# Fitting a minibinder to a bacterial ester cyclase

The surface this binder covers on its target, a bacterial ester cyclase, is a stretch of beta strands and a neighboring loop, where nonpolar and aromatic side chains lie among charged ones. The 78-residue minibinder rests two helices against it.

Target sequence: MTNIERNRAIVTAYVEALNAGEFDRLVALFAPDARIQGVTGAGGLDFAMPIWKQLYEGLNMRLEVQEMVAEGNRVAVRYHEHGRWTGPFLGFSEPTGKTYELVAMEWFELENSRIAGRWGARDGAAQARQLGFPAPAAPVGKTAAAA

Starting binder: SSSFASDEQQDEFAQQFQMMMSYFKRRLKKSDDEEDRERIKRIAQDFFNFFRQQLPNYEFSLSFDGNKLSFSVKRKKS

Here is the predicted structure of the unmutated complex.
């Protein structure tokens, strides 16, 4: 298995674990000191875990890989993201049951067969519009809602 | 939440954003297949459009000329 094939497989496993809500499997894919950045800020696994759980449980988020480009120790992914707002999510405590779909993307750094860094973005304007969030001030990334 | 990443987090992210765009620039230059080139351009455009929103302290440009991707990421002057 080439380094590129391994890195693609690790990122595929990350997506599968997120979509299944299998957070022990998810954490196991990361280096213990991984740097994880999203719209709401940055930190390690302790920062990311509650956000991932809220995306899964509160938004029922599902990621569908549309494009994946891997070279060297990097993987770039573009997703179709969809879900339904049914539970508390990142400071928004009054779910509406509305569905959403948007473009999301992630950039991964792989080292020693583990994710050493992850940076994510999404179409935050689409998310806010579809779910009824206040739009963030430009050029802010996102609230928790856009993580 | 309305919180931004700190200035330090933005500067680290700007380095990663520059790596992202340089990566797409190299991949586009190396591509021999029109379908692959269009895929790379599409990904690069979306990365540019949505990741730069997390970098309020920075200015950006992106252009394509054939297989050439050109971009800039510069900290705004104070």

All structures and binding effects here are computed, and confirming them would take experiments. Each round mutates the incumbent, the best design so far. Mutations always belong to the binder.

## The helices and the strands beneath

Round 1. F13 in helix 1 lies against target Q37 and W119, and I43 in helix 2 against target E67. What does F13D+I43T do?

Result: The pair is predicted to be very harmful, and no reliable binding arrangement emerges. Making both side chains polar may remove too much nonpolar contact.

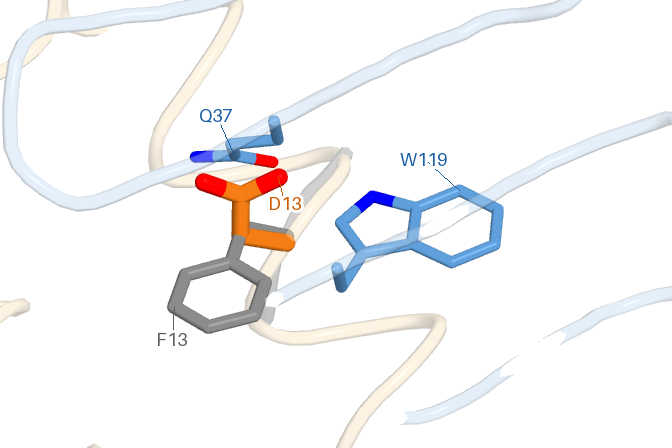
F13D overlaid on the incumbent's pose near target Q37 and W119, with the old side chain gray, the new one orange and target residues blue. Only one of the repeated predictions is pictured each time, with dashes for its possible hydrogen bonds; a bond that most other predictions lack is treated as absent in the text.

Round 2. In helix 1, M19 grazes target R74 and W107, while M20 rests on that tryptophan. How does M19K+M20I fare?

Result: It is expected to reduce affinity. K19 forms a salt bridge with target E109 and I20 adds contact with target W119, but binder Q16 loses its hydrogen bond to target W107. Branched isoleucine may fit less well than flexible methionine.

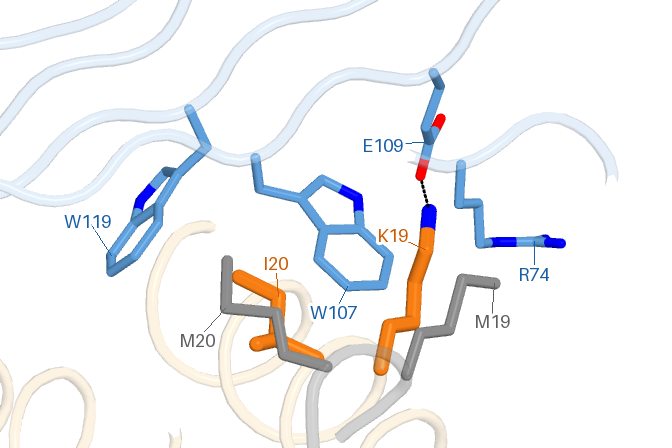
M19K+M20I with target R74, W107, E109 and W119.

Round 3. R27 in helix 1 meets target V69 and E71, and F50 in helix 2 meets target M105, R122 and D123. What follows from R27E+F50A?

Result: The prediction is strongly deleterious, leaving the binder's placement uncertain. Removing a large ring and putting an acid beside target E71 are both plausible causes.

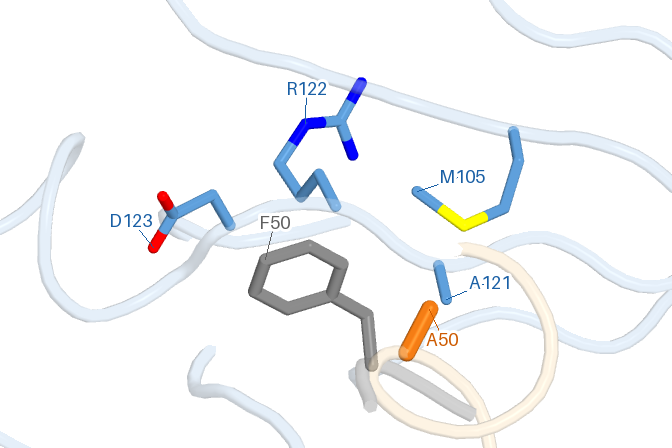
F50A overlaid on the incumbent's pose, with target M105, A121, R122 and D123.

## Helix 1 and the strand ends

Round 4. Binder Y23 hydrogen-bonds to the backbone of target V69, A70 and E71 and also touches target W107. F13 contacts target Q37 and W119. What about F13Q+Y23F?

Result: This is predicted to be beneficial and becomes the incumbent. The binder shifts, Q13 hydrogen-bonds to target W119, and F23 nestles among target V69, A70, E71, R74 and W107. The amide may suit tryptophan's polar ring nitrogen, while the tyrosine hydroxyl appears dispensable.

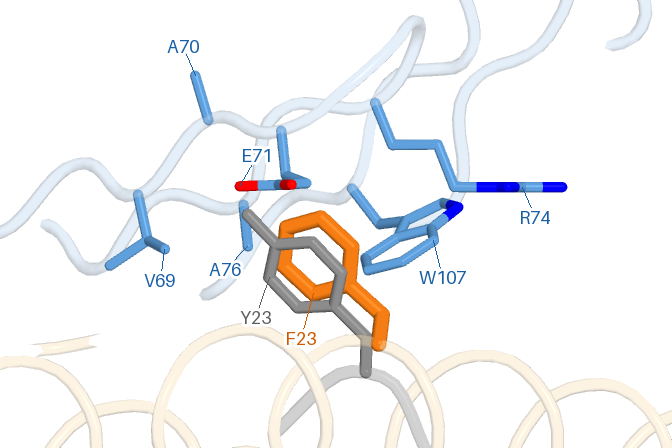
Y23F with target V69, A70, E71, R74, A76 and W107.

Round 5. F23 now occupies that patch, and binder R26 sits near the like charge of target R74. How does F23Y+R26A compare?

Result: Affinity is expected to fall. Y23 hydrogen-bonds to the backbone of target E71 but leaves target V69 and A70, and A26 finds no lasting partner. Lost packing may outweigh any relief from repulsion.

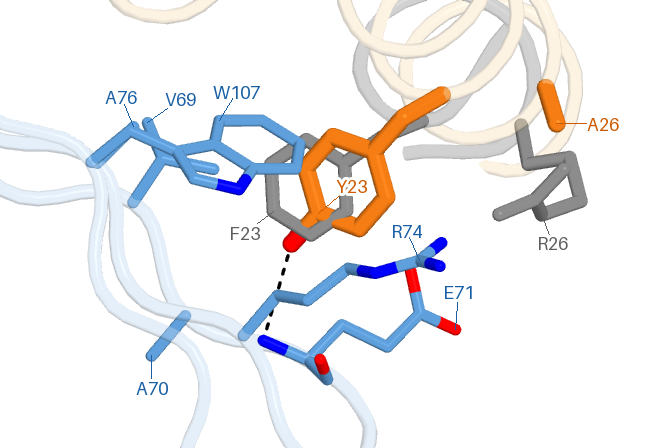
F23Y+R26A with target V69, A70, E71, R74, A76 and W107.

Round 6. Beyond F23 and its patch, binder K30 forms a salt bridge with target E71. What does F23H+K30A bring?

Result: It is predicted to be very harmful, with no dependable model of the complex. The smaller, more polar ring, the missing charge or both could be responsible.

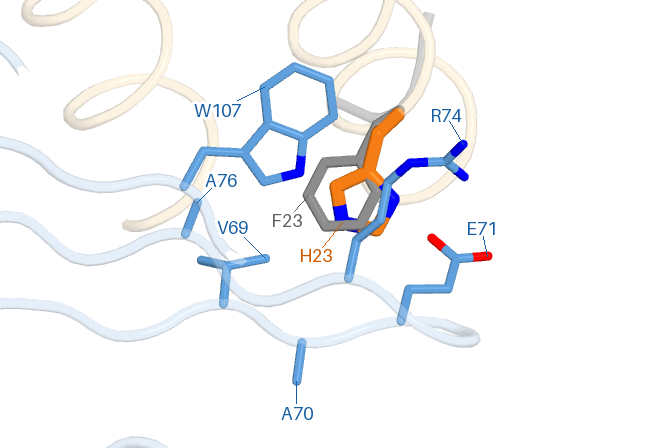
F23H with target V69, A70, E71, R74, A76 and W107.

## Across the footprint

Round 7. A5, in a binder loop, brushes target T40, and F24 in helix 1 covers target A76. What happens with A5I+F24V?

Result: A large loss of affinity is expected, and the binder cannot be placed reliably. Valine may be too short to replace the ring, though the bulkier loop residue could also matter.

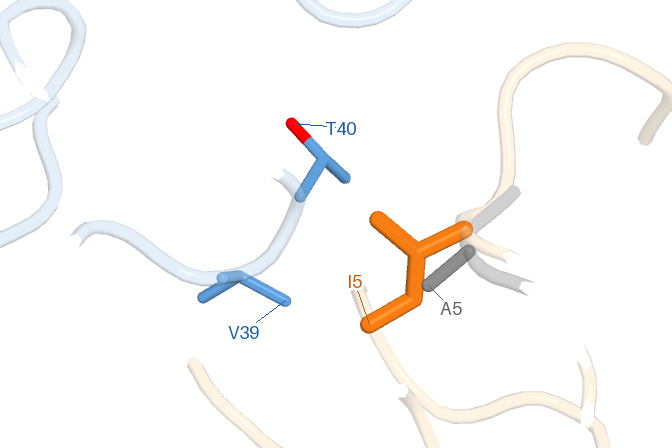
A5I overlaid on the incumbent's pose, with target V39 and T40.

Round 8. E12 in helix 1 only skims target R35, while F51 in helix 2 leans on target W119. Where does E12Y+F51L lead?

Result: The pair is predicted to be deleterious. Y12 hydrogen-bonds to target R35 and L51 still reaches target W119, but binder M19 loses contact with target R74, and binder R27 its bond to target A70. Those distant losses may explain the cost.

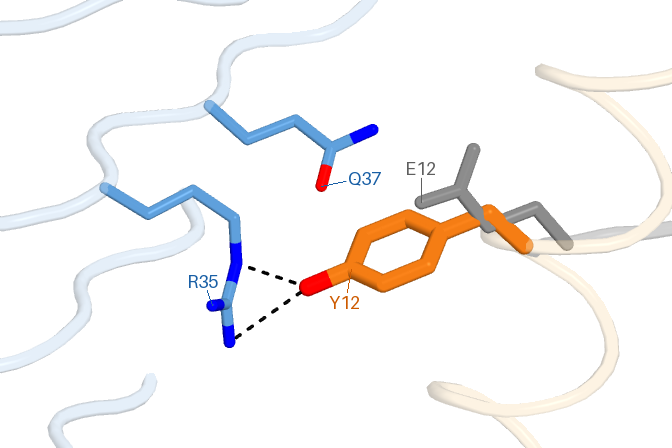
E12Y with target R35 and Q37.

Round 9. Binder F50 spans target V103, M105, A121, R122 and D123, beside F51 on target W119. What is the effect of F50Q+F51M?

Result: It is expected to reduce affinity sharply. The binder moves, leaving Q50 with only target V103 and M51 with target A121. The paired rings probably provide a broad surface that flexible chains cannot replace.

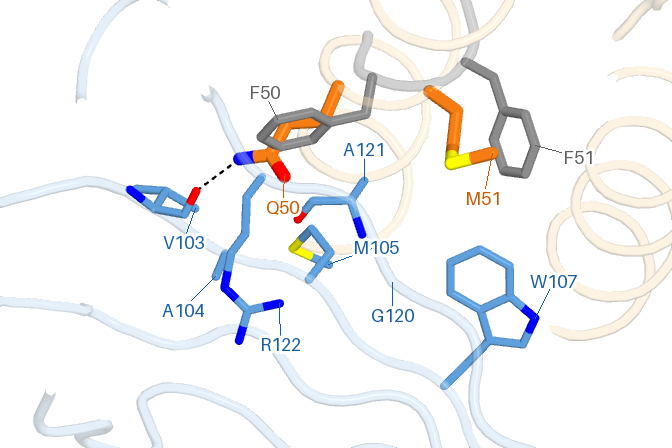
F50Q+F51M with target V103, A104, M105, W107, G120, A121 and R122.

Round 10. Binder M19 touches target R74 and W107. R39 in helix 2 pairs with target E67 and touches target V69. How does M19Y+R39H do?

Result: These mutations are predicted to be harmful. Y19 hydrogen-bonds to target R74 and H39 to target E67, perhaps too little compensation for the lost salt bridge.

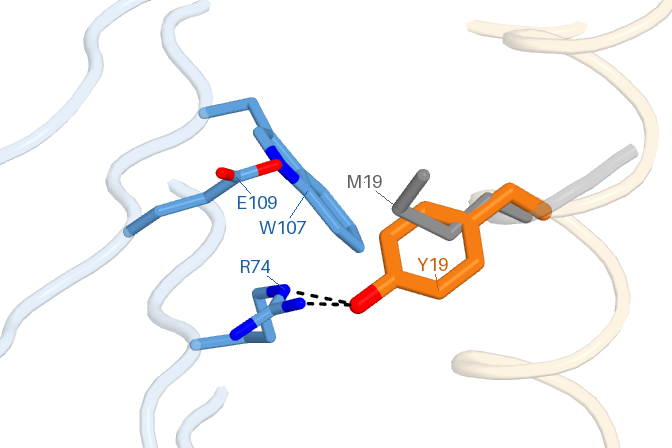
M19Y with target R74, W107 and E109.

Round 11. Binder loop residue S6 has no regular partner, while I43 now contacts target V69, A76, V77, R78 and M105. What comes of S6T+I43V?

Result: Predicted to be helpful, this becomes the incumbent. T6 stays free, V43 touches target E67 and V69, and binder Q9 and F24 gain packing against target T40 and V69, respectively. A smaller nonpolar side chain may let the helices settle better.

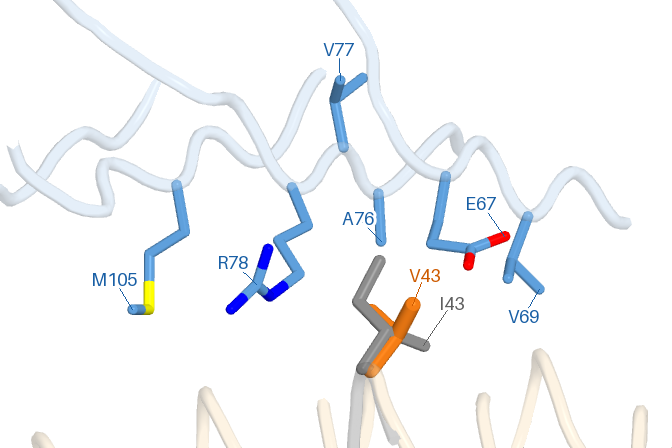
I43V with target E67, V69, A76, V77, R78 and M105.

## Around the target's tryptophans

Round 12. Binder E12 forms a salt bridge with target R35, and F23 lies between target V69 and W107. What does E12W+F23I change?

Result: The pair is predicted to be strongly deleterious. The binder shifts, W12 touches target R35 without the charge pairing, and I23 keeps only target E71 and R74. Isoleucine probably cannot span the patch as a ring does.

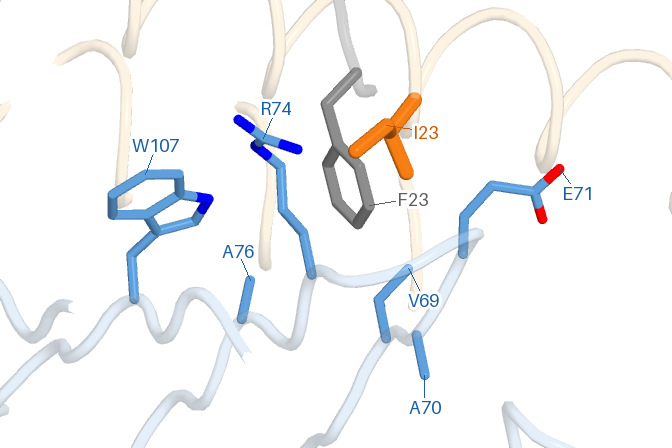
F23I with target V69, A70, E71, R74, A76 and W107.

Round 13. Binder Q13 hydrogen-bonds to target W119, and both it and Q54 in helix 2 touch target V39. How does Q13E+Q54L turn out?

Result: The prediction is about neutral, so the incumbent stays. Despite a shift, E13 keeps the hydrogen bond and L54 meets target W119, possibly offsetting the departure of binder Q9 from target T40.

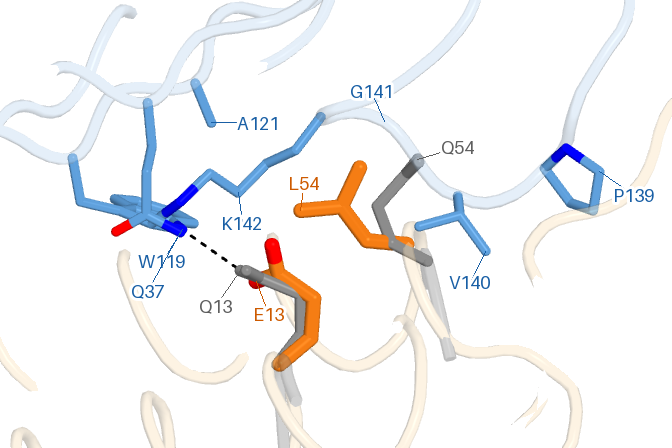
Q13E+Q54L with target Q37, W119, A121 and P139 through K142.

Round 14. Binder M19 rests on target R74 and W107, and D46 in helix 2 forms a salt bridge with target R78. What about M19K+D46T?

Result: This is expected to enhance affinity and becomes the incumbent. K19 preserves the packing and adds a salt bridge to target E109. T46 hydrogen-bonds to target R78 and touches target M105. Round 2 also includes M19K, which suggests that M20I is the liability there, although the backgrounds differ.

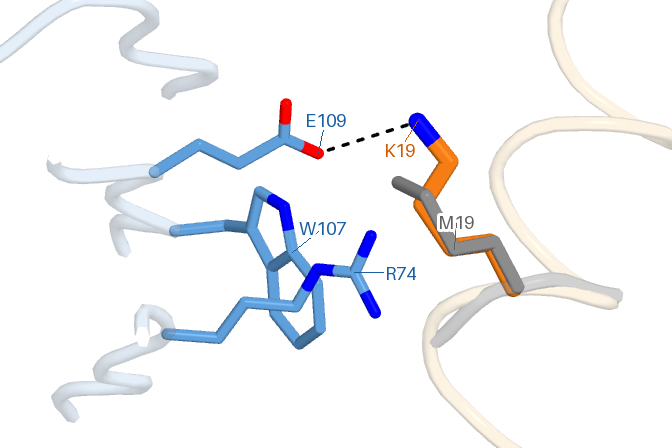
M19K with target R74, W107 and E109.

Round 15. F23 still fills the patch beside target W107, and R26 remains near target R74. What results from F23W+R26D?

Result: It is predicted to be harmless but no improvement, and is not kept. W23 covers the patch and extends to target V75 and A76, while D26 has no lasting contact. Losing the bridge from binder K19 to target E109 may cancel any gain.

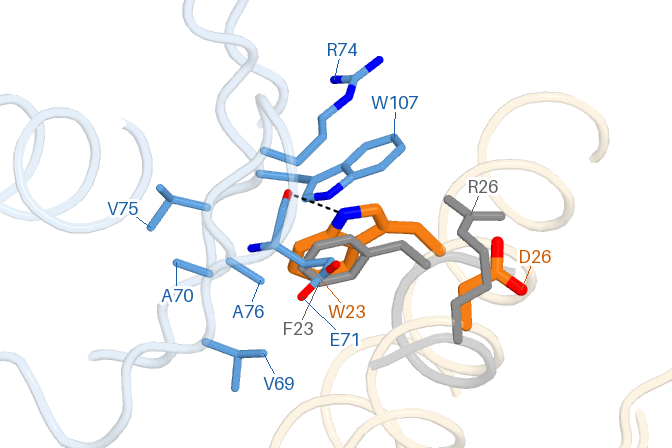
F23W+R26D with target V69, A70, E71, R74, V75, A76 and W107.

Round 16. Binder loop residue F4 makes no consistent contact, whereas F23 touches target V69, A70, E71, R74 and W107. How does F4N+F23V fare?

Result: The pair is predicted to be harmful. The binder shifts and V23 reaches only target E71 and R74, again suggesting that a branched side chain covers too little here.

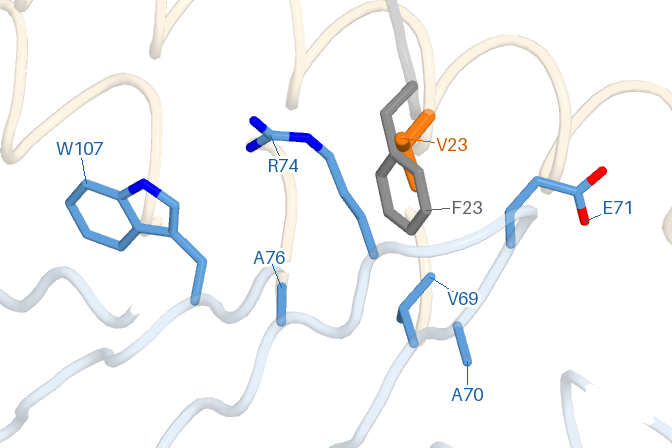
F23V with target V69, A70, E71, R74, A76 and W107.

## The whole interface

The best design comes from round 14 and carries S6T+F13Q+M19K+Y23F+I43V+D46T. It is predicted to bind far better than the start, and its interface is modelled with confidence.

Final binder: SSSFATDEQQDEQAQQFQKMMSFFKRRLKKSDDEEDRERIKRVAQTFFNFFRQQLPNYEFSLSFDGNKLSFSVKRKKS

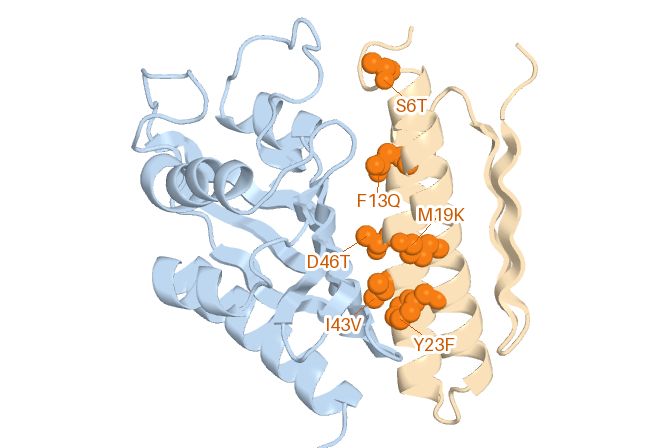
The final complex, with the target pale blue, the binder pale orange and side chains that differ from the start as orange spheres.

Because every mutation comes paired, individual preferences are inferences. The predictions favor an aromatic core: binder F23, or possibly tryptophan, between target V69 and W107, F24 over target A76, and F50 and F51 around target M105 and W119. Binder M20 and the untested F47 complete that face, with small, nonpolar V43 alongside.

Around the core, they favor polar side chains that also pack: binder Q13 by target V39 and W119, K19 reaching target E109, and T46 at target R78. Binder E12 stays opposite target R35, and binder R27, K30 and R39 stay by the target's acidic E71 and E67. The predictions argue against replacing core rings with smaller or polar side chains, and against assuming that a new hydrogen bond makes up for lost packing.